# A nanobody against a Bacillota protein

The target was a large polyvalent protein associated domain-containing protein from Bacillota, possibly just one domain of it.

Target sequence: MKSTIVQSNSFEANRFKTISDFKDCMRWHGEVEFEWNGKNYSITHPDKISISEANKQETEKLCSTADEALEYKVGDDRLRDVITQVTVWSRTI

Starting nanobody: DVQLQESGGGLVQAGGSLRLSCAASGSTLTDYNTGWWRQAPGKEREFVARISVFGRTELADSVKGRFTISIDSAENTLALQMNRLKPEDTAVYYCFAFRGVEYWGQGTQVTVSS

The site combined target strands carrying Glu33, Glu35, Asn40, Trp89 and Ser90, helical residues Phe11 and Asn14, and loops bearing Asn9, Ser10, Ala54 and Asn55. Numbering is sequential along each chain rather than by an antibody scheme.

All structures and binding effects here were computed, and none was tested experimentally. Each mutant carried swaps in the nanobody and was compared with the parent sequence, the best design up to that point.

## CDR1 and CDR2

The first mutant changed asparagine 33 to valine in CDR1. The asparagine had hydrogen-bonded to target Glu33 and rested against Trp89. The swap was computed to be strongly unfavorable, leaving no reliable binding mode. Valine's side chain cannot donate a hydrogen bond, which probably mattered beside a carboxylate.

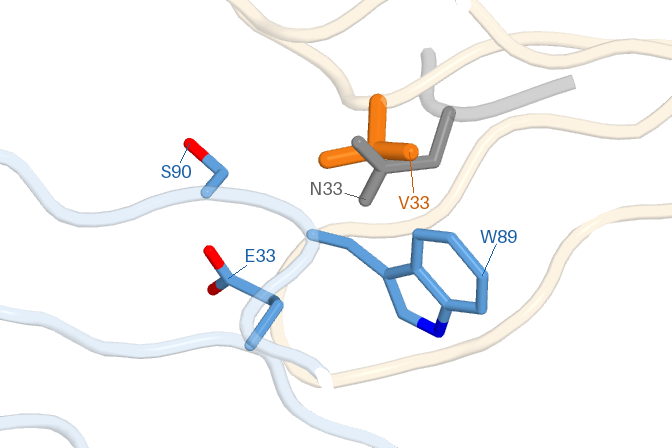
Asparagine 33 to valine near Glu33, Trp89 and Ser90, with the old side chain gray, the new one orange and target residues blue. Here and below, any dashes link polar atoms that lie close in one sampled model; the discussion ignores those that don't recur across predictions.

Next came threonine 34 to proline, at a residue that only grazed target Trp89. This was predicted to be highly deleterious, and the complex became uncertain. So little contact could hardly explain the loss; proline may have distorted the backbone beside binder Asn33.

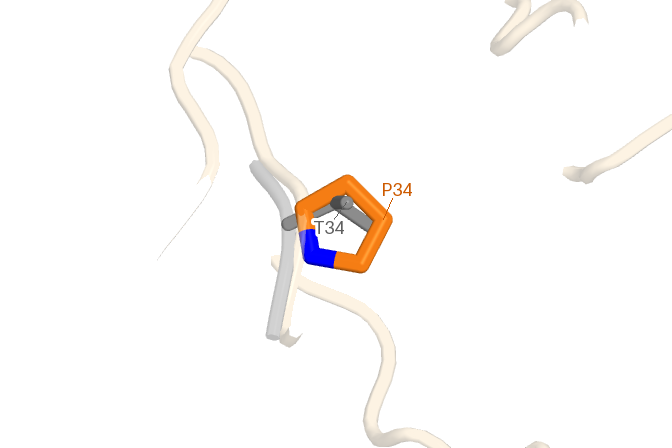
Threonine 34 to proline, overlaid on the parent's pose, with no target residue close enough to draw.

In CDR2, phenylalanine 54 to glutamate replaced a ring lying against target Ser90. The swap was expected to enhance affinity and entered the parent sequence. Glutamate kept that contact and added hydrogen bonds to target Asn14 and the Arg91 backbone, suggesting that this polar edge suited a polar side chain.

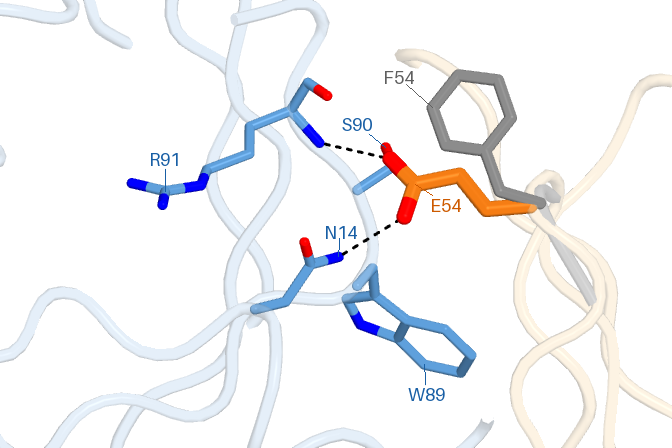
Phenylalanine 54 to glutamate beside target Asn14, Ser90 and Arg91.

One mutant combined serine 52 to arginine, arginine 56 to isoleucine and, in CDR3, glutamate 102 to threonine. Ser52 had touched target Phe11 and Trp89, Arg56 had lain along Asn9, Ser10, Phe11 and Asn14 while bonding to the backbone, and Glu102 had engaged Asn40, Ala54 and Asn55. The set was computed to be very unfavorable, with no dependable pose. Crowding at 52 or lost bonds at 56 were plausible but inseparable causes.

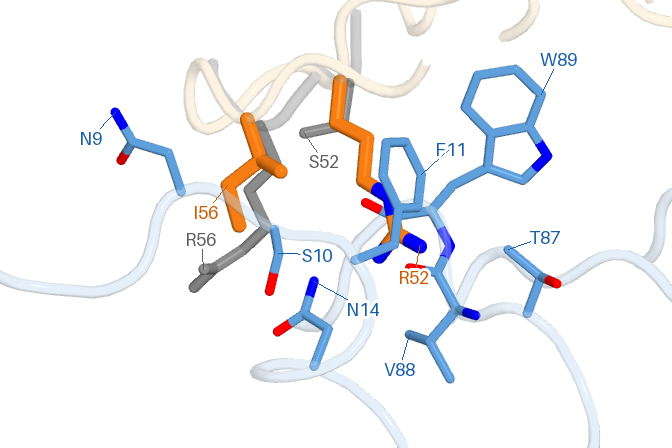
Serine 52 to arginine and arginine 56 to isoleucine, overlaid near target Asn9, Phe11 and Trp89.

## CDR3 and its partners in CDR2

Glutamate 102 to glutamine altered a residue that hydrogen-bonded to target Asn40, touched Ala54 and bonded through its backbone to Asn55. Predicted to be beneficial, it joined Glu54 in the parent sequence. The contacts were unchanged and did not explain the gain, though a neutral amide may cost less to shield from water than a carboxylate.

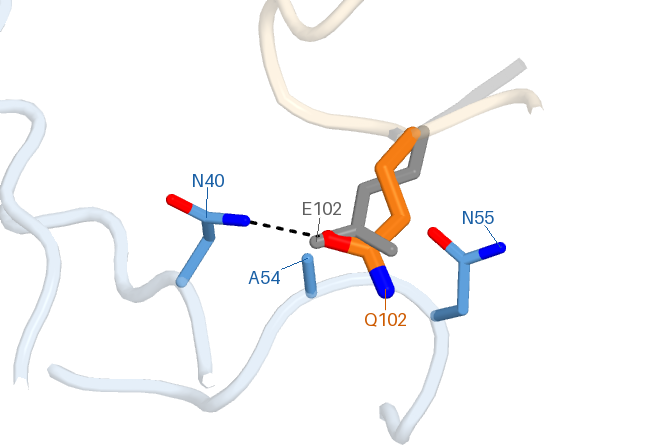
Glutamate 102 to glutamine beside target Asn40, Ala54 and Asn55.

Arginine 50 to proline, glutamate 58 to aspartate and phenylalanine 98 to isoleucine came together. Arg50 had formed a salt bridge with target Glu35 and touched Phe11 and Trp89, Glu58 had met Phe11, and Phe98 had nestled among Glu33, Asn40, Ala54 and Trp89. The mutant was expected to reduce affinity sharply and could not be placed with confidence. Losing the salt bridge, the ring or both may have been responsible.

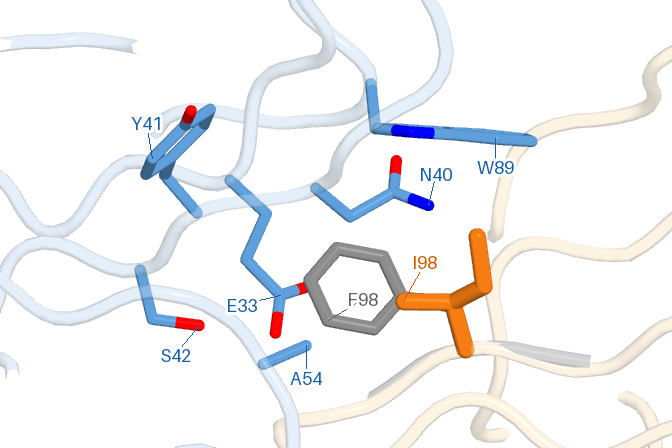
Phenylalanine 98 to isoleucine, overlaid near target Glu33, Asn40, Ala54 and Trp89.

Phenylalanine 96 to leucine changed another neighbor of target Trp89. This was predicted to be neutral, and the parent sequence stayed. Leucine still touched the tryptophan, so a nonpolar side chain apparently sufficed without being aromatic.

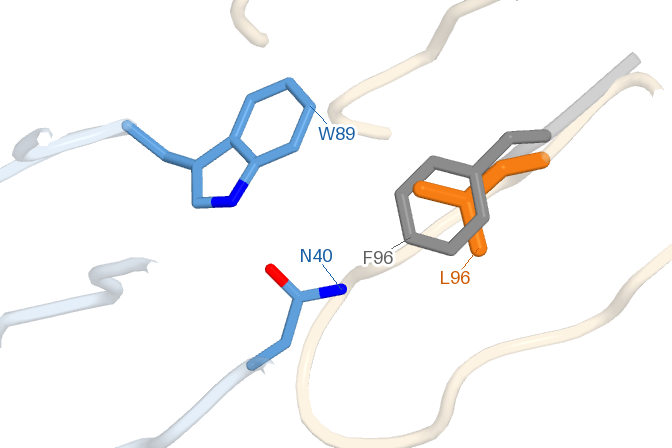
Phenylalanine 96 to leucine near target Asn40 and Trp89.

Valine 101 to isoleucine enlarged a residue that just brushed target Asn55. Affinity was expected to stay about the same, and the swap was not kept. Isoleucine's contact was equally faint, as befitted a peripheral position.

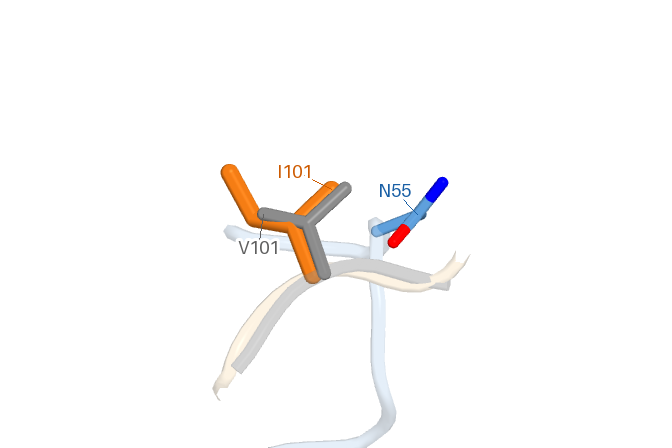
Valine 101 to isoleucine near target Asn55.

Another mutant joined glutamate 54 to methionine, arginine 56 to histidine and glutamine 102 to threonine. The old residues had bonded, respectively, to target Asn14 and Arg91, the Ser8 and Ser10 backbone, and Asn40 and Asn55. The combination was computed to be markedly unfavorable. Met54 and His56 still touched the target but lost those hydrogen bonds, while Thr102 kept its bonds but left Ala54. Framework Trp37 also parted from target Trp89. The losses probably added up.

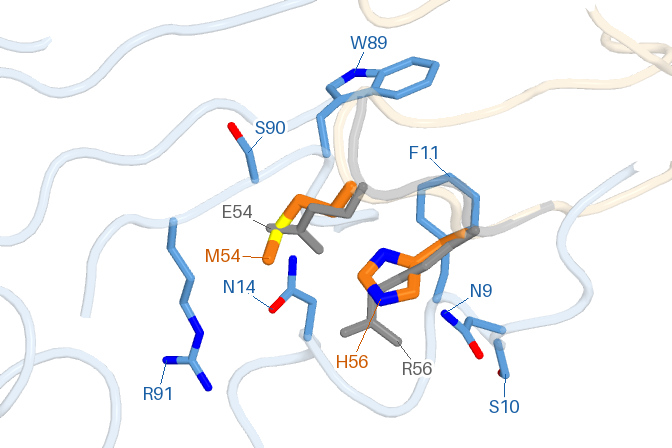
Glutamate 54 to methionine and arginine 56 to histidine near target Ser10, Asn14 and Ser90, with the parent overlaid on the mutant's pose.

## Around target Phe11, Glu33 and Trp89

Serine 52 to valine modified the small residue set against target Phe11 and Trp89. It was predicted to be severely deleterious, and no trustworthy complex emerged. Together with the earlier mutant containing arginine here, this suggested little room between the rings, although the hydroxyl itself may have mattered.

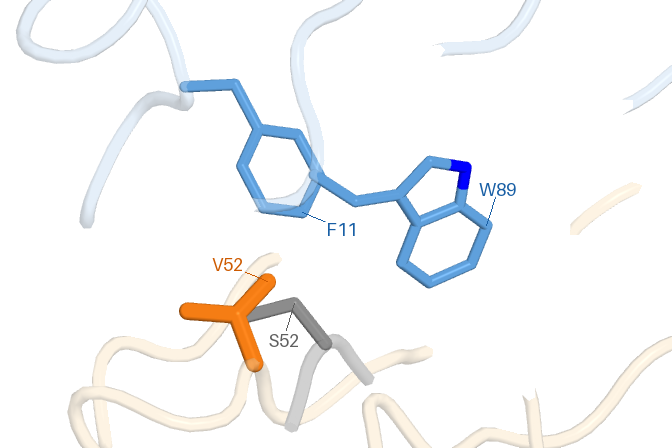
Serine 52 to valine beside target Phe11 and Trp89.

Arginine 99 to asparagine affected a residue only marginally touching target Glu33 in the parent sequence. The swap was expected to reduce affinity greatly, and the pose became unreliable. Arg99 had formed a salt bridge with Glu33 in the starting design, so its charge perhaps counted for more than that faint contact implied.

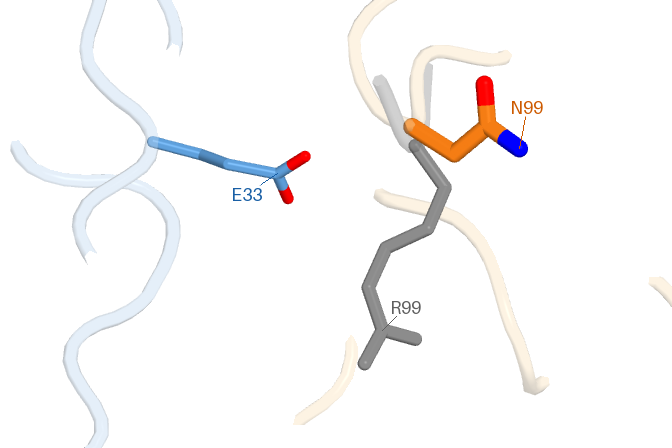
Arginine 99 to asparagine, overlaid near target Glu33.

Arginine 50 to glutamate reversed the charge of the residue that paired with target Glu35 and lay against Phe11 and Trp89. The reversal was computed to be highly unfavorable, with no credible docking. It likely turned attraction to Glu35 into repulsion.

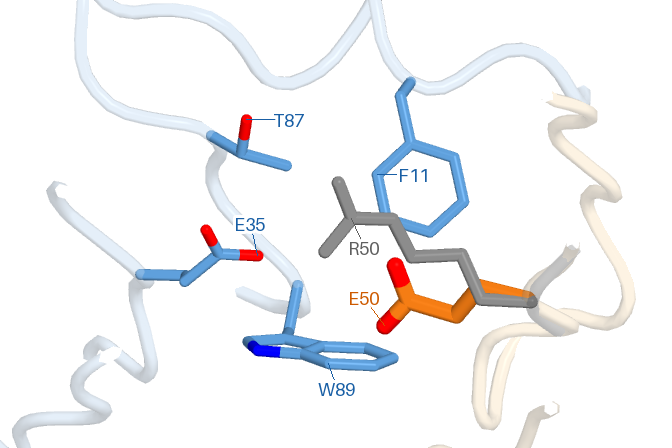
Arginine 50 to glutamate, overlaid near target Phe11, Glu35 and Trp89.

Phenylalanine 98 to tyrosine added a hydroxyl to the ring among target Glu33, Asn40, Ala54 and Trp89. This was predicted to be deleterious, though less drastically. Tyrosine kept those contacts and gained hydrogen bonds to target Ser42 and the Tyr41 backbone. The new bonds may not have repaid the cost of burying a hydroxyl.

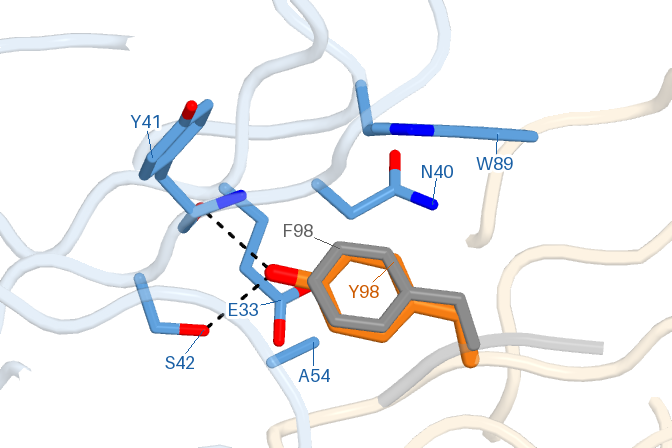
Phenylalanine 98 to tyrosine among target Glu33, Tyr41, Ser42 and Trp89.

Asparagine 33 to tyrosine revisited the CDR1 partner of target Glu33 and Trp89. A large drop in affinity was expected, and the binding mode was left unresolved. Tyrosine can donate a hydrogen bond, but its hydroxyl probably reached too far.

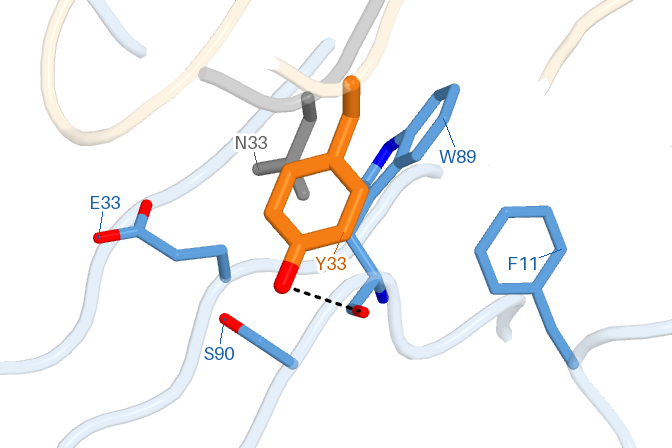
Asparagine 33 to tyrosine near target Glu33, Trp89 and Ser90.

## Combinations along the CDR loops

Glutamate 54 to isoleucine, arginine 56 to glycine and glutamate 58 to isoleucine reworked CDR2, where the old residues had met target Ser8 through Phe11, Asn14, Ser90 and Arg91. The mutant was computed to be very unfavorable and lacked a convincing pose. Removing the long arginine may have hurt, but no swap was isolated.

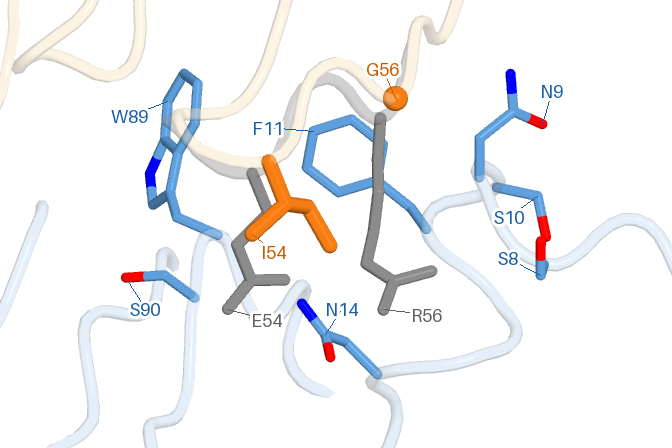
Glutamate 54 to isoleucine and arginine 56 to glycine, overlaid near target Ser10, Phe11 and Asn14.

Asparagine 33 to proline, phenylalanine 96 to proline and valine 101 to isoleucine changed residues facing target Glu33, Trp89 and, faintly, Asn55. They were predicted to be strongly deleterious, with the nanobody's placement uncertain. Since Ile101 alone had been neutral, the prolines were the likelier cause, perhaps by disturbing the backbone.

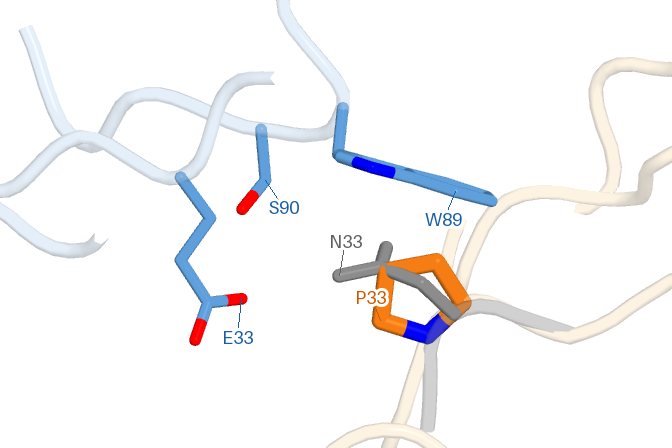
Asparagine 33 to proline, overlaid near target Glu33, Trp89 and Ser90.

The same positions, with the same partners, then took asparagine 33 to histidine, phenylalanine 96 to leucine and valine 101 to threonine. This mutant was expected to enhance affinity and became the parent sequence. His33 hydrogen-bonded to target Glu33 and Ser90 and leaned on Glu33 and Trp89, Leu96 still met Trp89, and Thr101 stayed marginal. Binder Arg50 gained contact with Thr87, while Glu54 lost its bonds and its contact with Ser90. Histidine, a compact donor, plausibly drove the gain but was never tested alone.

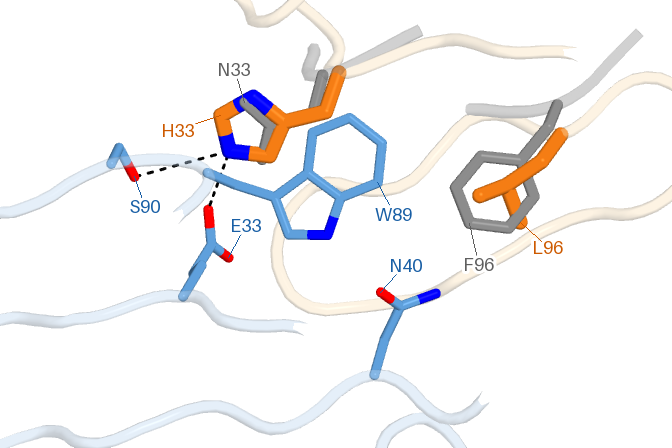
Asparagine 33 to histidine and phenylalanine 96 to leucine near target Glu33, Trp89 and Ser90.

Threonine 57 to valine, phenylalanine 98 to aspartate and arginine 99 to glutamine were also combined. Thr57 had shared a backbone hydrogen bond with target Asn9, Phe98 had sat between Glu33, Asn40, Ala54 and Trp89, and Arg99 had formed a salt bridge with Glu33. Computed to be heavily unfavorable, the mutant had no well-defined pose. Adding negative charge and removing positive charge beside Glu33 offered a likely explanation.

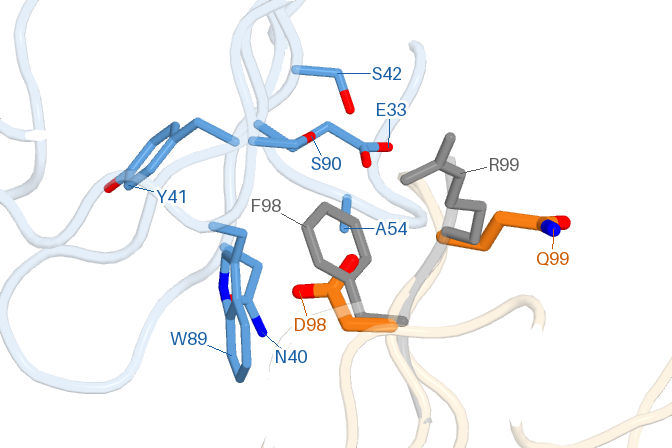
Phenylalanine 98 to aspartate and arginine 99 to glutamine, overlaid near target Glu33, Asn40 and Trp89.

## What the target wants

The best design carried His33, Glu54, Leu96, Thr101 and Gln102. It was predicted to bind far better than the starting nanobody, through a confidently modeled interface.

Final sequence: DVQLQESGGGLVQAGGSLRLSCAASGSTLTDYHTGWWRQAPGKEREFVARISVEGRTELADSVKGRFTISIDSAENTLALQMNRLKPEDTAVYYCLAFRGTQYWGQGTQVTVSS

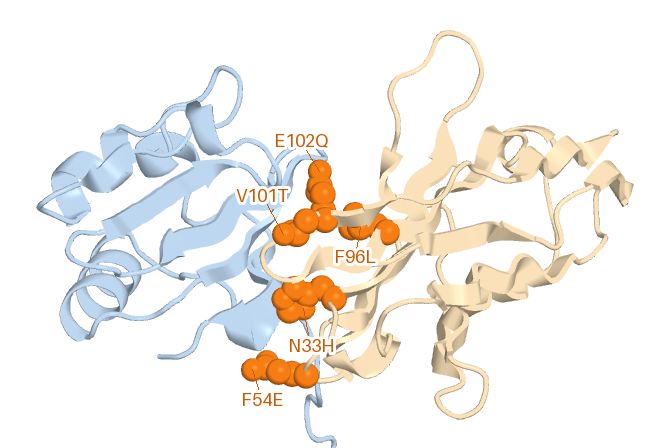
The final complex, with the target pale blue, the binder pale orange and side chains that differ from the start as orange spheres.

The predictions favored surrounding target Trp89 with binder His33, Trp37, Arg50, Ser52, Leu96 and Phe98, and meeting target Glu35 and Glu33 with Arg50 and Arg99. Binder position 33 suited a compact hydrogen-bond donor, 52 a small serine, 98 a plain aromatic ring and 102 a neutral amide. Arg56, along the target's Asn9 to Asn14 stretch, appeared worth keeping, though it was only changed in combinations. Glutamate beat phenylalanine at 54, but its contacts did not persist, and positions 96 and 101 tolerated modest changes.

The predictions argued against losing either salt-bridging arginine, enlarging position 52, placing valine or tyrosine at 33, adding a hydroxyl at 98, and introducing proline in or beside these contact positions.